# Side-chain replacements in a minibinder against a bacterial response regulator

Our target is a response regulator from a Cyclobacteriaceae bacterium.

Target sequence: MSKVLLVDDEEDICILLSQILAKEGFETTYVLNLEDARERLSTERYDSAFIDLNLPDGIGSQLIPLIKEKDSDTKVIVISAFDSGLAKASKEGADYLIKKPFSRSIVLSALNDLDLR

Starting binder sequence: MIRFRNIEDGEARRFAERIAELALSVEHNPELEEKLRKLIEEAFSGYDLKVSGKIPDPNGDVYGLVYLDRFLLAVDVTEDSIEITLVR

The predicted pose of the binder on its target:
Amino acid sequence: MSKVLLVDDEEDICILLSQILAKEGFETTYVLNLEDARERLSTERYDSAFIDLNLPDGIGSQLIPLIKEKDSDTKVIVISAFDSGLAKASKEGADYLIKKPFSRSIVLSALNDLDLR
Amino acid sequence: MIRFRNIEDGEARRFAERIAELALSVEHNPELEEKLRKLIEEAFSGYDLKVSGKIPDPNGDVYGLVYLDRFLLAVDVTEDSIEITLVR
Repeated sequence: MSKVLLVDDEEDICILLSQILAKEGFETTYVLNLEDARERLSTERYDSAFIDLNLPDGIGSQLIPLIKEKDSDTKVIVISAFDSGLAKASKEGADYLIKKPFSRSIVLSALNDLDLR
Repeated sequence: MIRFRNIEDGEARRFAERIAELALSVEHNPELEEKLRKLIEEAFSGYDLKVSGKIPDPNGDVYGLVYLDRFLLAVDVTEDSIEITLVR
């Protein structure tokens, strides 16, 4: 079963995204801040990660090199309300970009485009 | 079709059934989310209630969260189905 890490300080988003992904057969774990994400990544590898850029304790794109160093095959999906944040995340190695607000169909399209389903 | 997932608690089941009934009473169109939210807020006005978690859908589907007393319910309404899941 593919493992997914969700990183977003909006817990409602994490819960709803977890439900979408669970229906697609993914095992999800979510954290609400950068520090907790770093801790999870230190102890476990994931097949993909959905990362919000605006976290209470830092910028989520800081996780990209940590994720890629642990497993370069891990797909990183960055979510942001701002176009400038998305462009920066692309330069930092994000595999897919989603603009907030996003729909269920956009999430499913990301999975298809990355060959995760 | 109506489905209740992960709902073993009798009170949570009664809440979920009421929400499904409200969802059935509203036409499936882009205004469904707003109308359903208002109906839920009216029906449960005496409870510890928060309706949250909007994922927009151009088809008029609804996918959101209802915090109702100690329960958290995920509500998923499409043209053909209503599915309510007890999250916790």

Every structure and every effect on binding here is a computational prediction, and none has been measured.

## G53L/E83K

With G53L/E83K, predicted binding drops below that of the starting design, our parent. The binder's G53 sits in a loop, just grazing the target's D12 and L16, while E83, on strand 6, forms a salt bridge with the target's K23. The mutant has no reliable pose. Leucine may crowd the loop, and lysine would face a like charge, but we cannot separate the two effects. We keep the parent.

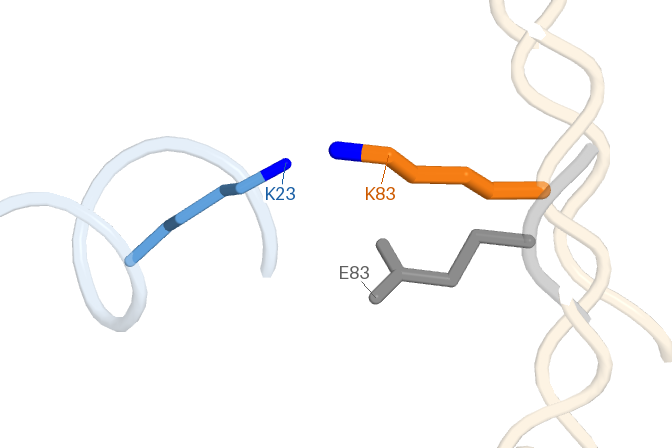
E83K beside the target's K23, with the old side chain in gray, the new one in orange and target residues in blue. Dashes in these pictures mark polar contacts in a single prediction; the text goes by what most predictions agree on, which may be fewer bonds.

## R88I

The R88I mutant is predicted to underperform the parent. R88 ends the binder's last strand and only brushes the target's I15. With isoleucine there, the model finds no convincing placement for the binder. So faint a contact does little to explain that, and we stay with arginine.

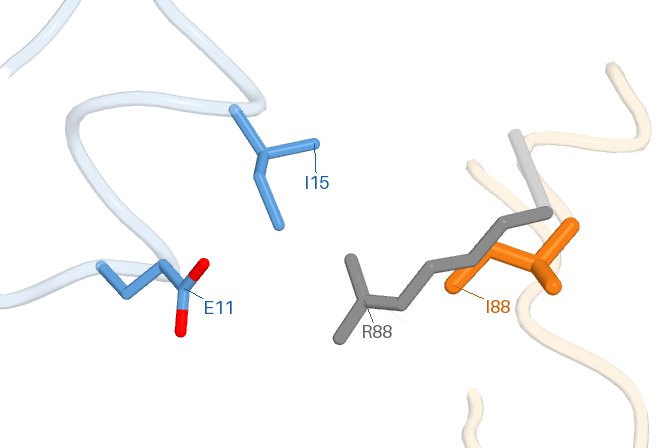
R88I with the target's E11 and I15.

## R5I

Now take R5I, where predicted binding holds. On the binder's strand 1, R5 puts a positive charge close to the target's K23. Isoleucine removes that charge but makes no lasting contact of its own. Relieving the repulsion this way is apparently not enough, so the parent stands.

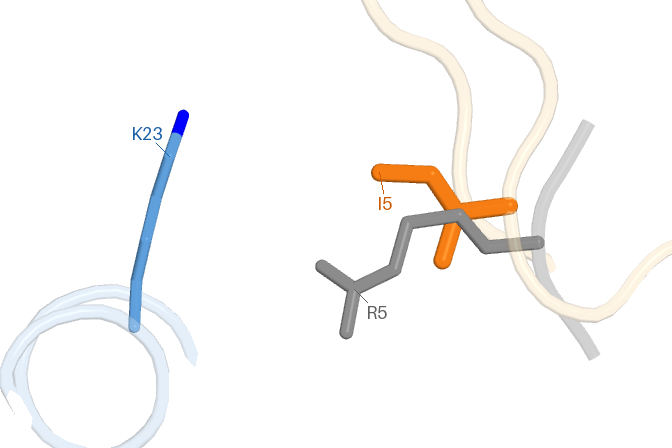
R5I near the target's K23.

## L72Q

The L72Q form is expected to grip the target less tightly. L72, on strand 5, makes only glancing contact with the target's I15, yet the glutamine mutant has no dependable pose. Perhaps leucine helps keep this patch nonpolar or supports the binder's fold. We leave it in place.

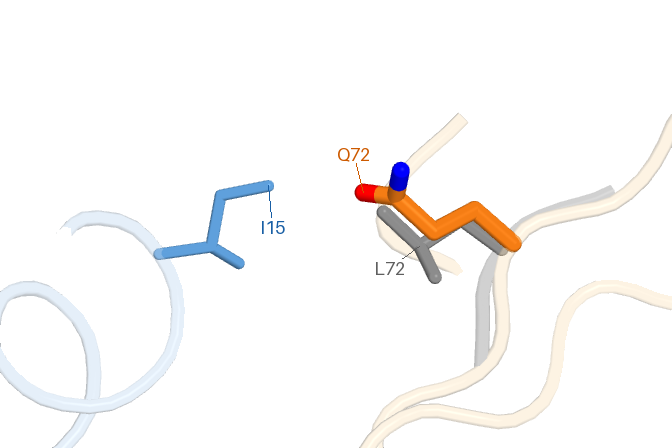
L72Q next to the target's I15.

## R5E/P56K

Given R5E/P56K, predicted binding rises. Where R5 faced a like charge, the binder's E5 forms a salt bridge with the target's K23. On strand 3, P56 rested against the target's P101, whereas K56 makes a backbone-to-backbone hydrogen bond with the target's F102. Recall that proline has no amide hydrogen and restricts the chain, so replacing it may free the strand to pair.

Elsewhere, the binder's K54 picks up a salt bridge with the target's E10 and packs against I13, and the binder's Y63 reaches the target's Q19. Neither replacement can take sole credit. We carry both forward in the new parent.

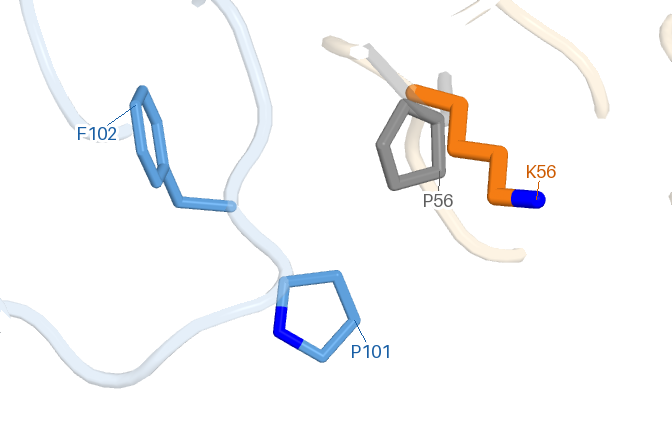
P56K with the target's P101 and F102.

## Y63I

The Y63I mutant outperforms its parent by a wide margin in the prediction. Position 63, on strand 4, lies against the target's helical residues L16, Q19 and I20, and isoleucine touches the same set as tyrosine.

So look at the neighbors. The binder's I55 now reaches the target's I20, and its D57 hydrogen-bonds to the backbone of the target's R104 and S105. Meanwhile K54 lets go of E10 and I13, and K56 loses its backbone bond to F102. My reading is that the smaller, branched side chain lets the sheet settle differently against the target. Y63I joins the parent.

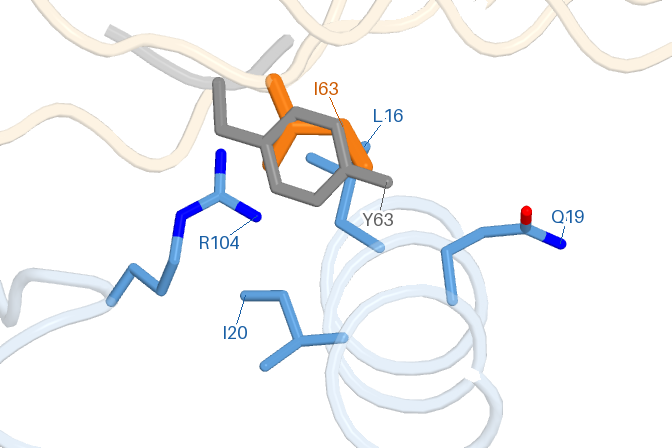
Y63I among the target's L16, Q19, I20 and R104.

## I63F

What about I63F? Predicted binding worsens sharply. Phenylalanine still meets the target's L16, Q19 and I20, but the binder's D57 loses its packing against S103 and its bonds to the backbone of R104 and S105. The binder's K54 returns to the target's E10 and I13, and its K50 pairs with the target's D12.

Both aromatic residues fare much worse here than isoleucine, which points to the bulk of the ring more than to tyrosine's hydroxyl. We keep I63.

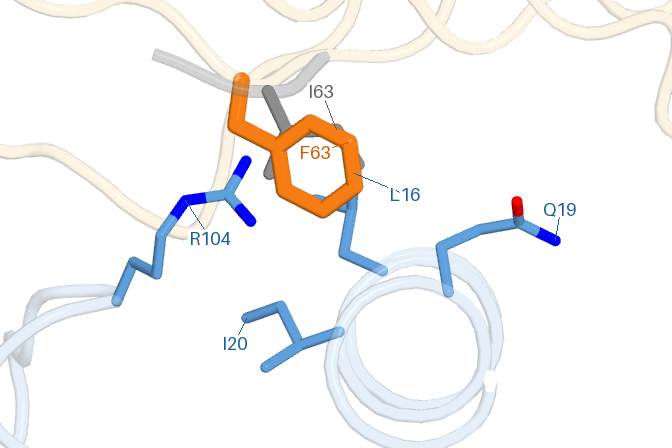
I63F against the target's L16, Q19, I20 and R104.

## D57E

The D57E form is modelled to hold the target far less tightly. From strand 3, the binder's D57 rests on the target's S103 and hydrogen-bonds to the R104 backbone and to S105, including its backbone. Glutamate keeps the S103 and R104 contacts but loses S105. The binder's I63 also leaves the target's Q19, and the K50 and K54 contacts we just saw reappear.

Aspartate is well suited to capping exposed backbone amides at the start of a helix, and one extra methylene probably spoils that geometry. D57 stays.

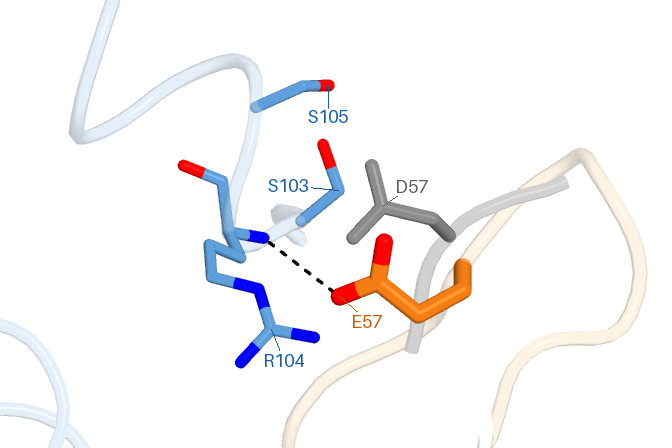
D57E with the target's S103, R104 and S105.

## D76F

With D76F, predicted binding falls steeply. The binder's D76, on strand 5, forms salt bridges with the target's K23 and R104. Phenylalanine trades these for packing against Q19, I20 and K23. The binder's E5 now bridges to K23, and K54 again finds E10 and I13, but D57 loses its bonds to the target backbone and I63 loses Q19.

A ring seems a poor substitute for a carboxylate between two positive side chains, even when it finds a surface to lie on. The parent is unchanged.

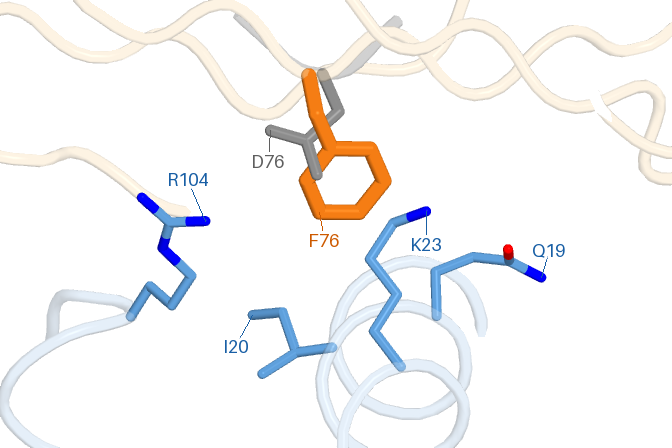
D76F among the target's Q19, I20, K23 and R104.

## D76E

The D76E mutant falls far short of the parent in predicted binding. Glutamate preserves the salt bridges to the target's K23 and R104. However, the binder's D57 comes off the target's S103 and I63 comes off Q19, while K50 and K54 again engage D12, E10 and I13. Charge alone appears insufficient here, and the longer side chain may shift the binder from its favored seating. We retain aspartate.

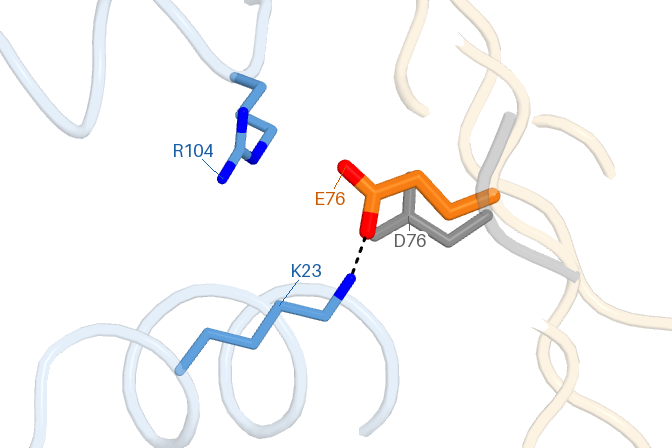
D76E with the target's K23 and R104.

## K54E/R70K

For K54E/R70K, predicted binding holds steady. Both positions are in binder loops. K54 only skims the target's I13 and L16 in this parent, and E54 skims just L16. Neither arginine nor lysine at 70 makes a persistent contact. That tolerance fits positions at the margin of the interface, and we adopt neither replacement.

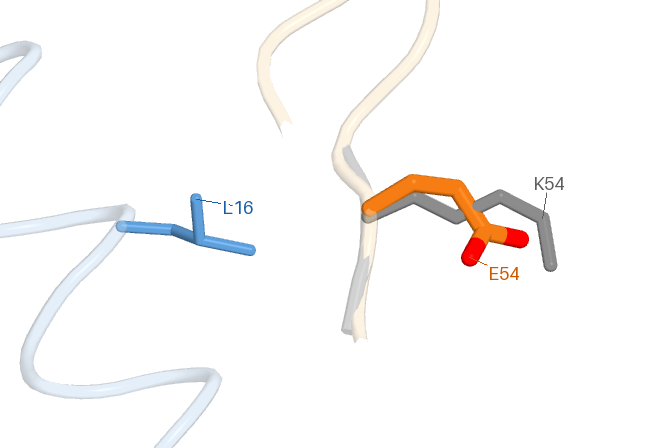
K54E near the target's L16.

## L65F

The L65F form is predicted to have a much weaker grip. L65, on the binder's strand 4, nestles against the target's D12, I15 and L16. With phenylalanine, no trustworthy pose emerges. The likely trouble is a rigid ring too large for the space that leucine fills, so L65 stays.

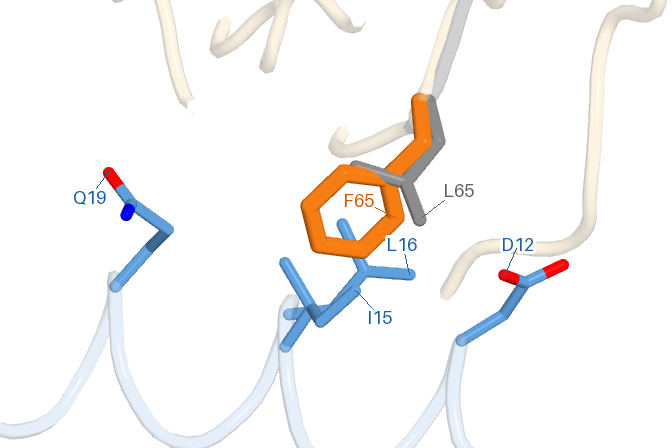
L65F, with the mutant laid onto the parent's pose, beside the target's D12, I15, L16 and Q19.

## G64F

Given G64F, predicted binding goes up. Position 64 is also on strand 4, and glycine and phenylalanine alike hardly reach the target's L16, so the contacts do not explain the gain. Neighboring side chains in a strand point to opposite faces, so F64 may point inward and steady the sheet that presents I63 and L65. That is an inference, but G64F enters the parent.

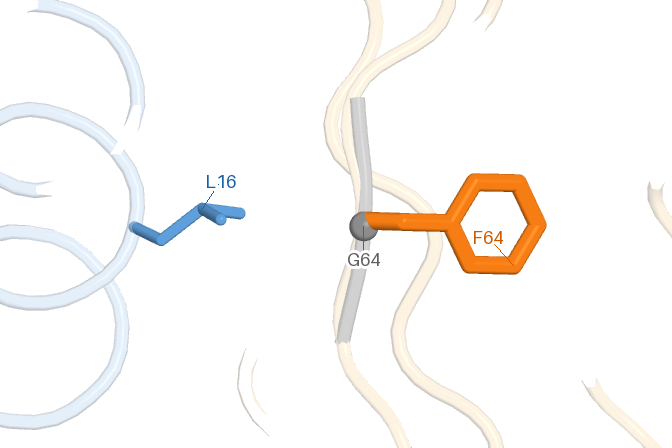
G64F with the target's L16.

## K54R

The K54R mutant roughly matches the new parent in the prediction. The binder's lysine lightly touches the target's I13 and L16, and arginine lightly touches only L16. Again this loop position seems to contribute little, and we keep K54.

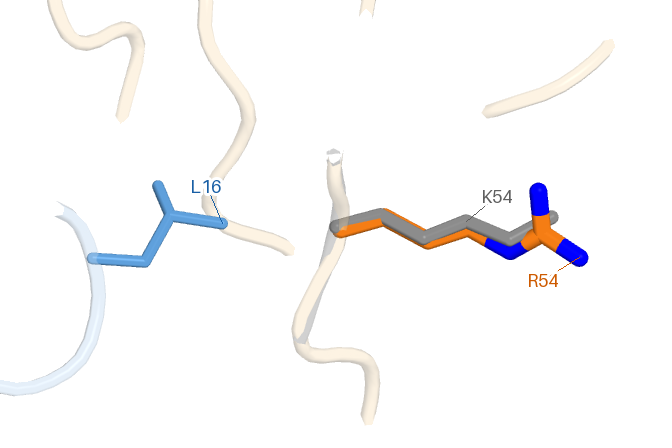
K54R near the target's L16.

## D76E with F64 present

We return to D76E, now on the parent carrying F64, and predicted binding worsens. The salt bridges to the target's K23 and R104 survive. The binder's D57 and D61 also form salt bridges with R104, and I55 packs against it, but D57 loses its hydrogen bond to the R104 backbone.

Notice that added salt bridges do not guarantee a better prediction. In both backgrounds, glutamate disturbs how D57 meets the target, which suggests that the short reach of D76 matters. It stays.

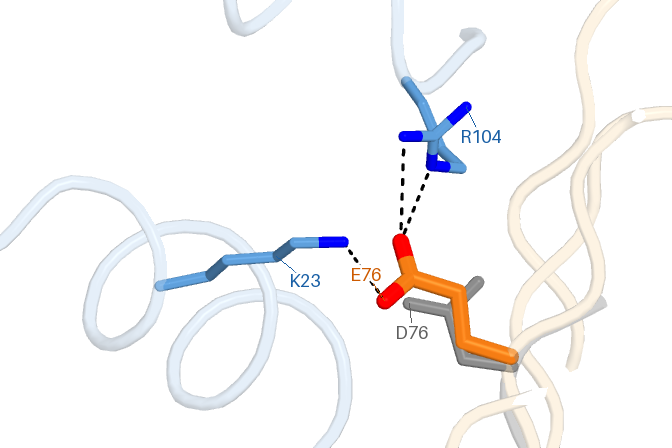
D76E in the F64 background, with the target's K23 and R104.

## R88P

The R88P form is expected to grip about as tightly as the parent. The binder's terminal arginine grazes the target's E11, I15 and Y30, and proline has no regular contact. Those light touches seem dispensable, which leaves the earlier R88I result, on a different parent, unexplained. We keep R88.

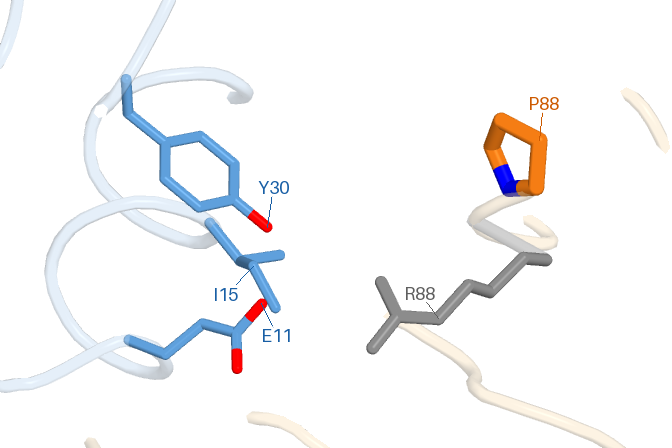
R88P with the target's E11, I15 and Y30.

## L65G

With L65G, predicted binding declines. Leucine's packing against the target's D12, I15 and L16 shrinks to a faint touch on L16. The binder's I55 gains contact with the target's L17, L72 with I15, and D57 hydrogen-bonds to S103, but these do not make up the loss. Taken with L65F, this suggests a site that needs filling but has limited room. The parent stands.

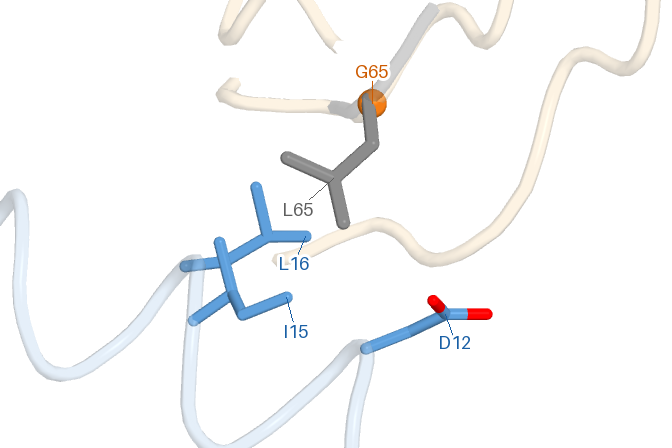
L65G with the target's D12, I15 and L16.

## What this target asks of a binder

Our best design carries R5E/P56K/Y63I/G64F. Its predicted binding is far better than that of the starting design, and its interface is modelled with confidence.

Final binder sequence: MIRFENIEDGEARRFAERIAELALSVEHNPELEEKLRKLIEEAFSGYDLKVSGKIKDPNGDVIFLVYLDRFLLAVDVTEDSIEITLVR

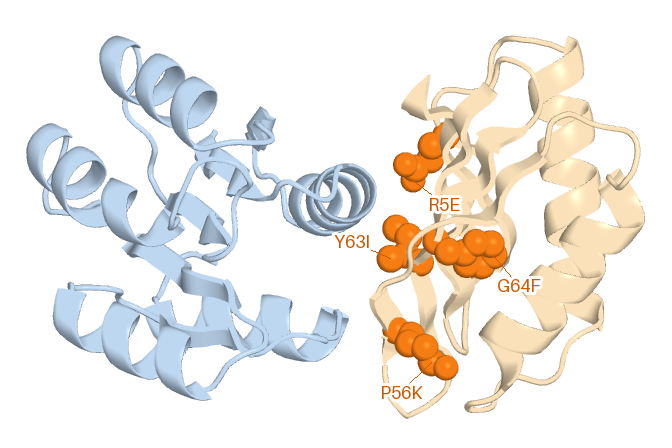
The final complex, with the target in pale blue, the binder in pale orange and the side chains that differ from the start as orange spheres.

The predictions favor a sheet that lays medium-sized aliphatic side chains against the target's helical patch at I15, L16 and I20. The binder's I63 and L65 are central. Beside them, I55 spans the target's L16, I20, F102 and S103, while the binder's V87 covers I15 and A74 meets Q19. Phenylalanine is preferred to glycine at binder position 64, possibly as support for the sheet.

Around that patch, the predictions favor precisely placed polar groups. The binder's D57 caps the target backbone at R104 and S105, and D76 pairs with the target's K23 and R104. The binder's E83 also pairs with K23, and its S52 and Y67 hydrogen-bond to the target's D12, though none of these three was tested alone. E5 and K56 help as a pair, even though their initial contacts do not persist in the final model.

The predictions argue against aromatic rings at binder positions 63, 65 and 76, glycine at 65, glutamine at 72, and lengthening D57 or D76 to glutamate. Loop positions 54 and 70 look tolerant, but at the center of this interface, size and reach appear to matter as much as charge or hydrophobicity.